The target is an L,D-TPase catalytic domain-containing protein from Gammaproteobacteria, and the binder is an 87-residue minibinder.

Target sequence: MSCFEKDHLIANYAISSGKNGVGEKINSGCTPRGWHKIYSILGIDLPINSVMVAREWTGEIYSESLATQFPERDWILTRVLQLDGLEPGRNKGGDVDTLHRYIYIHGTPDTTQLGIPGSHGCIRLNNDAIIELAAWATKNTLVYIQ

Starting binder sequence: RSEERTLYLNEANARKGGDASARDAHVNKAMRKLFRALLEGSDDAEELRALLREAFPGMSDEEVEEDVETQLNEEFKEAIKEAFEEQ

Backbone model:
Amino acid sequence: MSCFEKDHLIANYAISSGKNGVGEKINSGCTPRGWHKIYSILGIDLPINSVMVAREWTGEIYSESLATQFPERDWILTRVLQLDGLEPGRNKGGDVDTLHRYIYIHGTPDTTQLGIPGSHGCIRLNNDAIIELAAWATKNTLVYIQ
Amino acid sequence: RSEERTLYLNEANARKGGDASARDAHVNKAMRKLFRALLEGSDDAEELRALLREAFPGMSDEEVEEDVETQLNEEFKEAIKEAFEEQ
């Protein structure tokens, strides 16, 4: 993931994306392509490893013991950036709507192997990266996925 | 003040996990040209095809045509321009 201000590269982060590759359809497990915007930035004041469910902090802090207790749980940590599609009929509207598929950019446990697909469509960053990104990004920051 | 903030994700590089920093720089330069054309409201399908192929040489002809068709859509052109102006 490359972050730009005008033509200047300001950051580059390792990511993990949808395990089934690219695709816009609901329930595909794919990461949607094309132009998007950041719809919302959530959890900006939360501590690192705050556990998020349905865009809200659960009050839990991620730990290896919590992960051992719930081995099948999907871990959305630290910050959530919601994506909204800008391309009608591709990533906006109907069954190809990125926002209503709940596709995020979010934090993940430090033990997650980035550079390997493994999500159900969300874009996963390590916690330090998502904290930096969430502090820099704004609503309507443009996002292109290919 | 808007600083023209943009994020670019290349799924092929994300999946492979290799060192793609130099390739990312080339892809990012090509994507900046595409973004400029879209903000200016380009109706030139050949220009958009050329820019997509420069950025993503592995795209199939079908994928390129799908992107070009969507990027020429008037509702999309208004949406991307509005998002840029409001960031």
């Amino acid at each position: 993931m490359s972050c730009f201000e005008k033509d200047h590269l300001i950051a580059n982060y390792a990511i993990s994306s949808g395990k089934n590759g690219v695709g816009e359809k609901i329930n595909s497990g794919c990461t949607p392509r094309g132009w998007h915007k950041i719809y919302s930035i959530l959890g900006i004041d939360l501590p690192i490893n705050s556990v998020m469910v349905a865009r809200e902090w659960t009050g839990e802090i991620y730990s290896e013991s919590l992960a051992t207790q719930f081995p099948e749980r999907d871990w959305i940590l630290t910050r959530v950036l919601q994506l909204d599609g800008l391309e009608p009929g591709r990533n906006k509207g109907g069954d190809v709507d990125t926002l209503h598929r709940y596709i995020y950019i979010h934090g993940t446990p430090d033990t997650t192997q980035l550079g390997i697909p493994g999500s159900h469509g969300c874009i996963r960053l390590n916690n330090d990266a998502i904290i930096e990104l969430a502090a820099w990004a704004t609503k309507n920051t443009l996002v292109y996925i290919q | 003040r808007s600083e023209e903030r943009t994020l670019y994700l290349n799924e092929a590089n994300a999946r492979k996990g290799g060192d793609a920093s130099a390739r990312d720089a080339h892809v990012n330069k090509a994507m900046r040209k595409l973004f400029r054309a879209l903000l200016e409201g380009s109706d030139d399908a050949e220009e958009l095809r050329a820019l997509l192929r420069e950025a993503f040489p592995g795209m199939s002809d079908e994928e390129v045509e799908e992107d070009v068709e969507t990027q020429l859509n008037e509702e999309f052109k208004e949406a991307i321009k509005e998002a840029f102006e409001e960031q």

Structures and outcomes alike are computed, not measured: each change in binding is read from how a structure prediction model scores the interface of that variant.

## Variant 1: L7I

Binder L7 sits in the first strand, its side chain against target M1, C3, L133, W136 and V143, while its backbone hydrogen-bonds with target L142 and Y144. The mutation swaps one greasy side chain for another of equal size but different branching.

The calculation favors L7I over the starting design, and the variant becomes the incumbent. I7 keeps both backbone partners and still covers M1, C3, W136 and V143; it gives up L133 and gains T141. Isoleucine is branched right beside the backbone, a shape that suits strands, which may be why it fits better here.

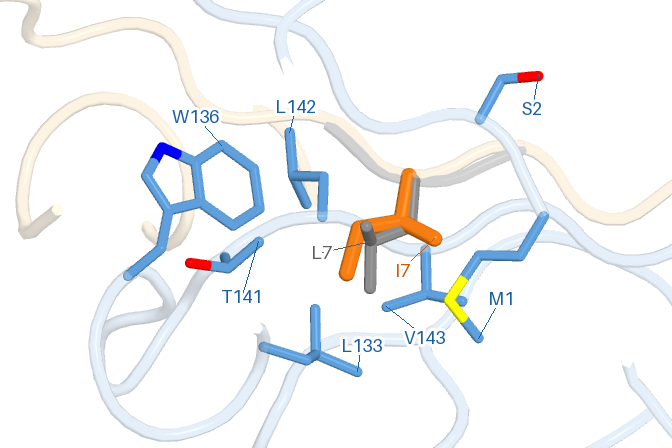
Close-up of L7I, with the old side chain gray, the new one orange, and target residues including M1, W136, T141 and V143 in blue. Throughout, dashed lines are the polar contacts of just the one model drawn; some don't hold up in repeat predictions, and the text doesn't count them.

## Variant 2: Y8N with E75D

Binder Y8, next along the same strand, shares backbone hydrogen bonds with target S2 and lays its ring against target F4 and Y144. Binder E75, on the last helix, rests against target P88. Y8N replaces the ring with a small polar group; E75D shortens an acid.

Together the mutations are predicted to impair binding severely, so the incumbent stays. N8 keeps the backbone pairing with S2 but loses both aromatic neighbors, and D75 only grazes P88. The missing aromatic surface at position 8 is the likelier cause, though the pair was not separated.

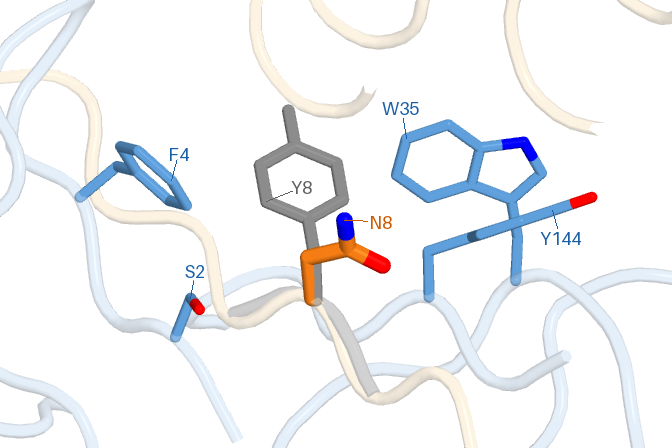
Close-up of Y8N, with target S2, F4, W35 and Y144.

## Variant 3: I80E

Binder I80, on the last helix, fills a greasy spot formed by target W35, L86 and L142. The mutation puts a negative charge there.

Predicted affinity decreases sharply, and the incumbent is kept. The whole binder shifts in the model, and E80 has no lasting contact with the target. Elsewhere, binder R5 loses its salt bridge with target E5, and binder N28 lets go of target S2 and F4. A charged side chain is probably a poor match for such nonpolar surroundings.

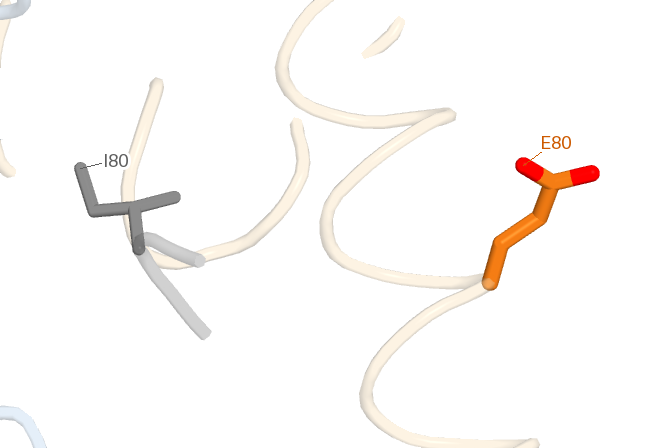
Close-up of I80E, with the old binder laid onto the new pose; no target residue is close enough to be drawn.

## Variant 4: N10R with Q71R

Both of these binder residues sit at the edge of the contact area: N10, at the end of the first strand, is lightly in touch with target Q146, and Q71, on the third helix, with target W35. Each mutation adds a long, positively charged side chain.

The double variant scores below the incumbent and is not carried forward. R10 makes only light contact with target I15 and Q146. R71 does settle against W35, but it also comes close to target R90, and repulsion between the two positive charges may contribute to the loss. With two mutations made at once, the blame cannot be assigned.

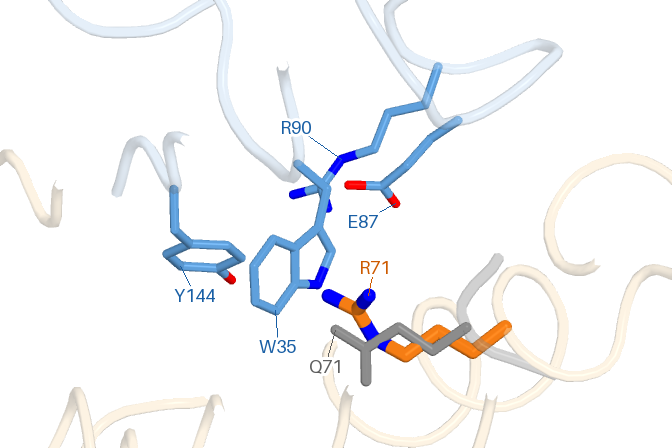
Close-up of Q71R, with target W35, E87, R90 and Y144.

## Variant 5: S2K

Binder S2 lies in the loop leading into the first strand, against target E5. Lysine brings length and a positive charge to a spot near an acid.

The calculation finds the mutation neutral, and the incumbent remains. K2 does not settle on E5; it makes only slight contact with target K6, which is also positive. The hoped-for attraction of opposite charges is therefore absent from the model, which fits the lack of gain.

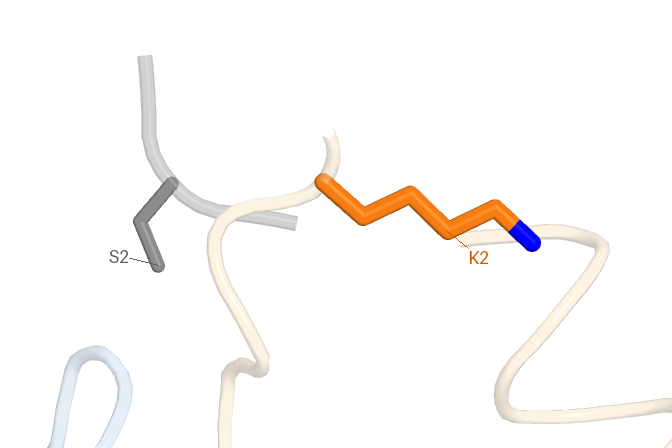
Close-up of S2K, with the old binder laid onto the new pose; no target residue is close enough to be drawn.

## Variant 6: E86S

Binder E86, near the end of the last helix, lightly touches target K139 and N140. Serine is smaller and carries no charge.

This mutation is predicted to be tolerated: the score hardly moves, and the incumbent stays. S86 rests against N140 and no longer reaches K139. Since the glutamate made only weak contact, there was probably little to lose.

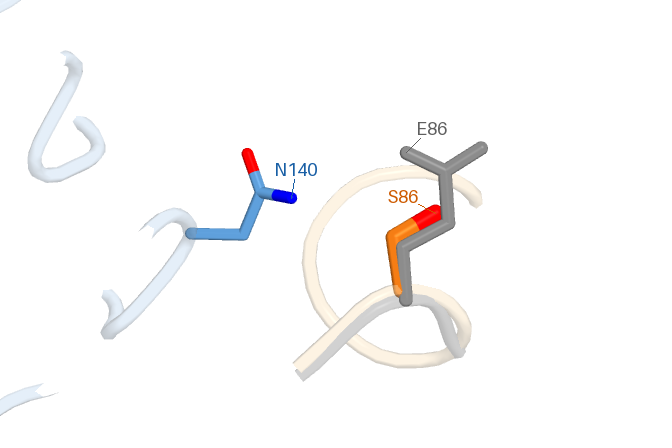
Close-up of E86S, with target N140.

## Variant 7: E4P

Binder E4, in the loop before the first strand, pairs with target K6 through backbone hydrogen bonds and also lies against it, with the like-charged target D7 nearby. Proline removes the negative charge and stiffens the chain.

E4P is disfavored by the calculation, and the incumbent holds. Yet P4 keeps both the backbone pairing and the contact with K6, and some neighboring binder residues even gain contacts. The contacts do not explain the drop; losing an acid beside the positive K6 may be part of it.

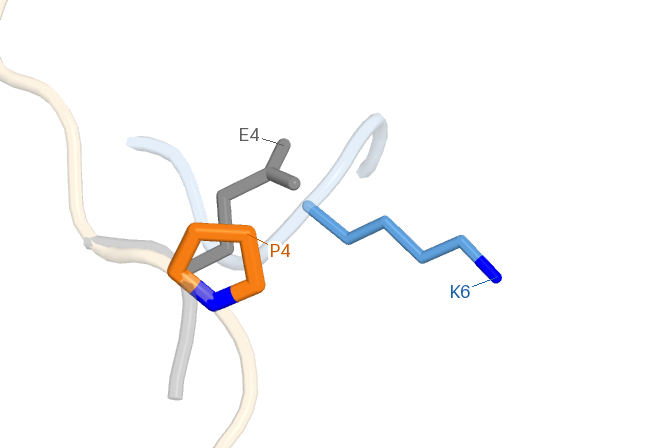
Close-up of E4P, with target K6.

## Variant 8: R15M

Binder R15, in the loop after the first strand, uses its side chain to hydrogen-bond to the backbone of target G18. Methionine is uncharged and greasy.

Predicted affinity is essentially unchanged, so the incumbent stays in place. M15 turns to target L114 and G115 instead, and binder E66 gains a salt bridge with target R33. One polar contact seems to have been traded for nonpolar ones of similar worth.

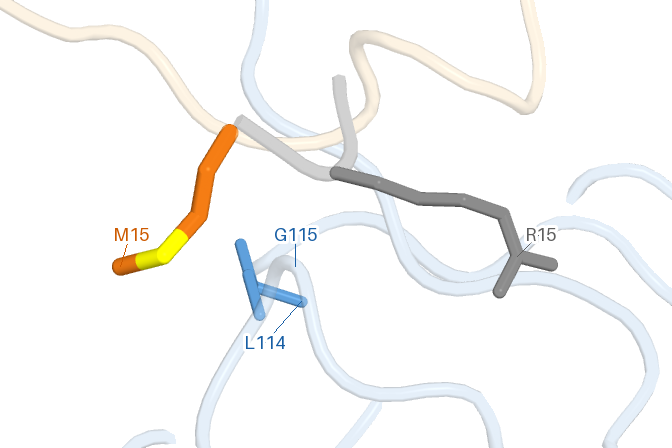
Close-up of R15M, with the old binder laid onto the new pose and target L114 and G115.

## Variant 9: R36I

Binder R36, on the first helix, forms a salt bridge with target D7. Isoleucine cannot replace that charge pairing.

Even so, the variant scores level with the incumbent, which is retained. I36 has no lasting contact with the target. Binder R32, one helical turn earlier, also forms a salt bridge with D7 in the starting design, and this may make R36 partly redundant.

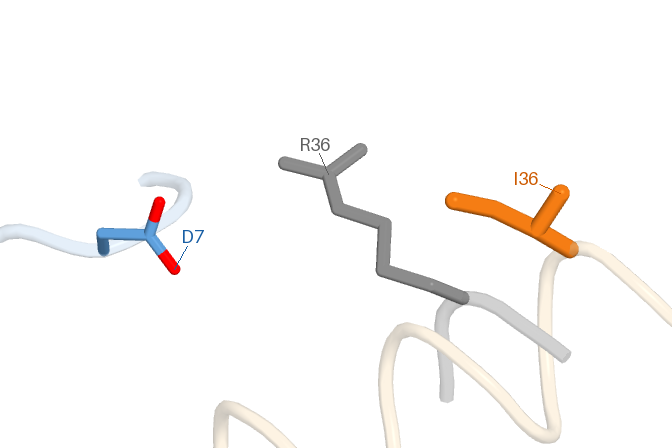
Close-up of R36I, with target D7.

## Variant 10: D24I

Binder D24, on the first helix, comes only faintly into contact with target N12. The mutation exchanges an acid for a greasy side chain.

D24I is predicted to improve binding and becomes the new incumbent. I24 itself gains little, touching target S2 and N12 lightly. Nearby, binder N13 forms new hydrogen bonds with target M1, while binder E11 loses those it had with target S17 and Q146. These mixed changes do not clearly account for the gain; removing a charge that had no partner may help.

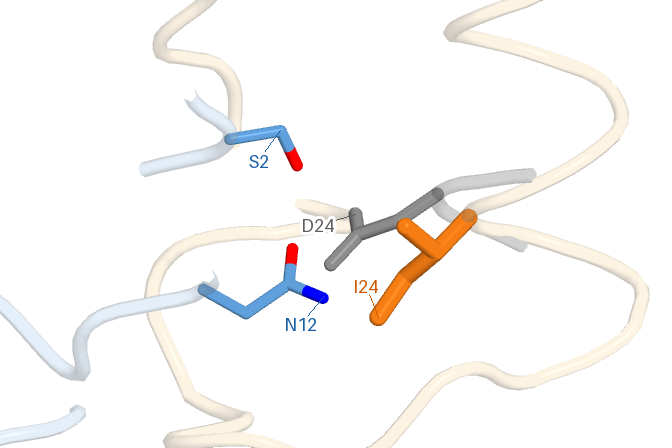
Close-up of D24I, with target S2 and N12.

## Variant 11: S21D with F35I

Both mutations fall on the binder's first helix. S21 has no lasting contact with the target, whereas F35 lies against target W35 and L142. S21D introduces a negative charge, and F35I replaces a ring with a smaller greasy group.

The pair is predicted to be advantageous and becomes the incumbent. D21 now rests against target L9. I35 keeps its contact with W35 but gives up L142, while binder T6 gains W35 and binder E11 regains its hydrogen bond to S17. The smaller side chain may let this region settle more easily, but neither mutation can be credited alone.

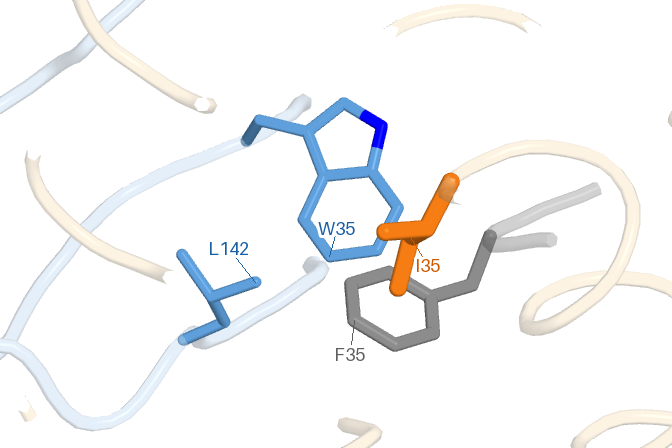
Close-up of F35I, with target W35 and L142.

## Variant 12: L9I with A25E

Binder L9, in the first strand, sits against target M1, I123 and I145 and shares backbone hydrogen bonds with target Y144 and Q146. Binder A25, on the first helix, just brushes target F4. L9I repeats the type of swap seen at position 7, and A25E adds a charge.

This variant falls below the incumbent and is dropped. I9 keeps every contact and adds target V143, so nothing visible at position 9 explains the loss. E25 no longer touches the target; a charge near the aromatic F4 may be unwelcome, but the two effects remain entangled.

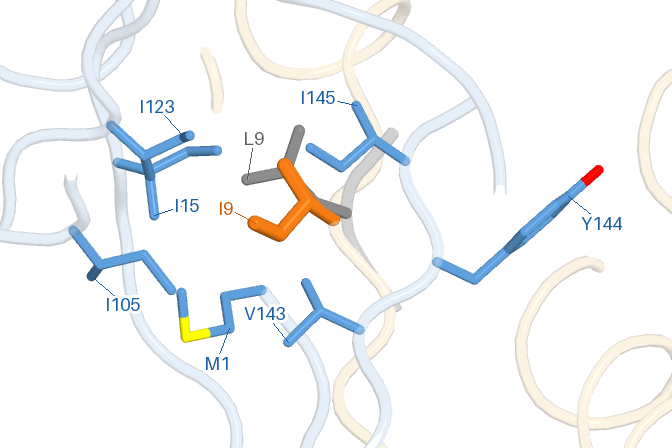
Close-up of L9I, with target residues including M1, I123, V143, Y144 and I145.

## Variant 13: F56L

Binder F56, in a loop, places its ring against target Y144 and Q146. Leucine stays greasy but is smaller and not aromatic.

The mutation is predicted to be strongly damaging, and the incumbent stands. L56 still touches both Y144 and Q146, so the partners are the same and only the side chain meeting them differs. The lost ring, with its broader surface against the aromatic Y144, is the probable reason.

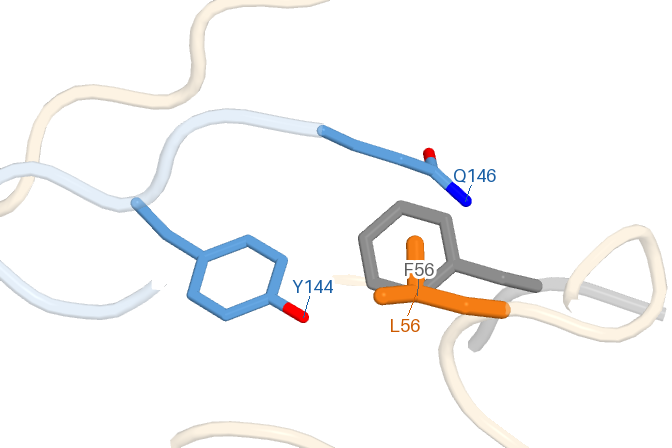
Close-up of F56L, with target Y144 and Q146.

## Variant 14: N28G

Binder N28, on the first helix, lies against target F4, and its side chain hydrogen-bonds to the backbone of target K6. Glycine removes the side chain altogether.

The score stays about where it was, and the incumbent is unchanged. G28 has only light contact with target F4, K6 and D7, and binder R5 loses its salt bridge with target E5. Why these losses cost so little is not evident from the contacts.

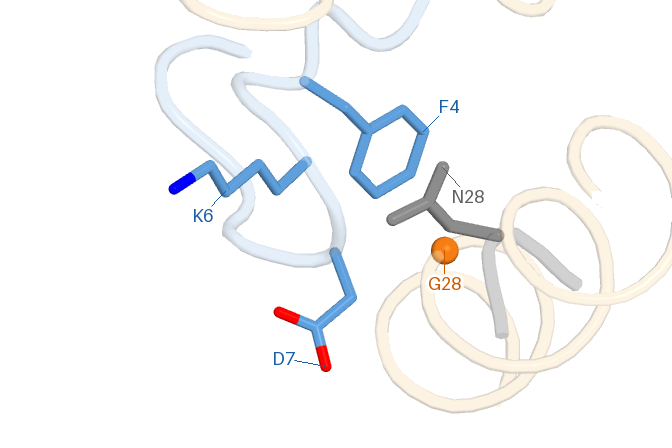
Close-up of N28G, with target F4, K6 and D7.

## Variant 15: N28F with D67A

Position 28 changes again, this time to a large aromatic residue. Alongside it, binder D67, on the third helix, is cut back to alanine; it forms a salt bridge with target R90 and a hydrogen bond to target Y144, with target E87 close by.

The calculation strongly disfavors the combination, leaving the incumbent in place. F28 lies against target F4, K6 and D7, but A67 is left with only faint contact with E87 and R90. Losing the acid opposite R90 is a plausible cause. N28G shows that the asparagine itself is dispensable, but not that phenylalanine is harmless there.

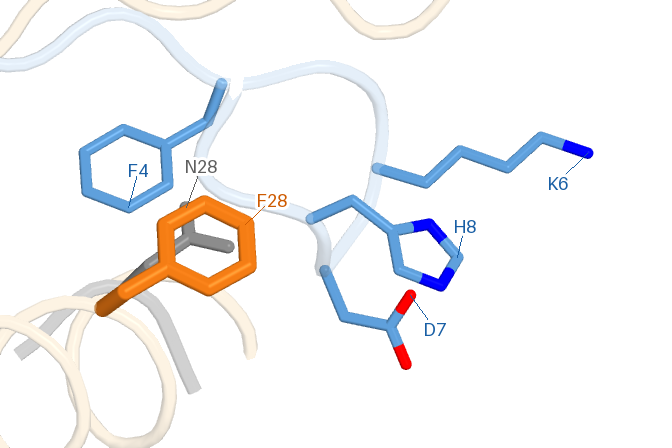
Close-up of N28F, with target F4, K6, D7 and H8.

## Variant 16: R1S

Binder R1, at the very start of the chain, has no lasting contact with the target. Serine is shorter and uncharged.

R1S is predicted to make no real difference, and the incumbent is kept. S1 also stays clear of the target, while binder S2 gains a backbone hydrogen bond to target K6 and binder E3 draws away from target E5. A residue that does not reach the target has little direct influence to lose.

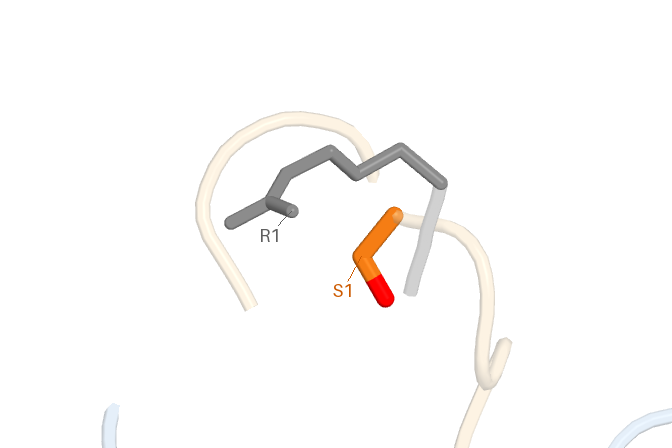
Close-up of R1S; no target residue is close enough to be drawn.

## The final design

The best design is the one reached with S21D and F35I, which also carries L7I and D24I. Its predicted affinity is far above that of the starting design.

Final binder sequence: RSEERTIYLNEANARKGGDADARIAHVNKAMRKLIRALLEGSDDAEELRALLREAFPGMSDEEVEEDVETQLNEEFKEAIKEAFEEQ

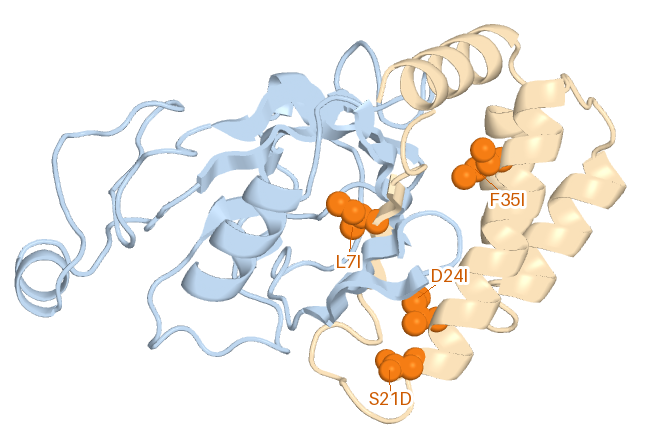
The whole final complex, target pale blue and binder pale orange, with the mutated side chains L7I, S21D, D24I and F35I as orange spheres.

## What this target wants from a binder

The predictions favor a binder strand whose backbone pairs with the target around S2, F4, L142, Y144 and Q146, with greasy side chains facing inward. At position 7, isoleucine is preferred to leucine; that preference should not be assumed at position 9, where the same swap was tried only alongside A25E and the pair scored worse.

Aromatic residues appear to matter beside target Y144. The evidence is clearest for F56, which was tested alone, and weaker for Y8, which changed together with E75. Around target W35, L86 and L142, position 80 needs a nonpolar side chain and should not carry a charge. Position 35 accepts isoleucine, at least together with S21D, and position 24 favors isoleucine over aspartate.

Charge should match the target locally. An acid at position 67 faces target R90 and is probably worth keeping, while an arginine at position 71 risks repulsion from that same residue; both readings come from paired mutations. Proline at position 4 is best avoided. Positions 1, 2, 15, 36 and 86 tolerated the changes tried, as did position 28 when changed to glycine, so the predictions suggest that they offer freedom rather than strength.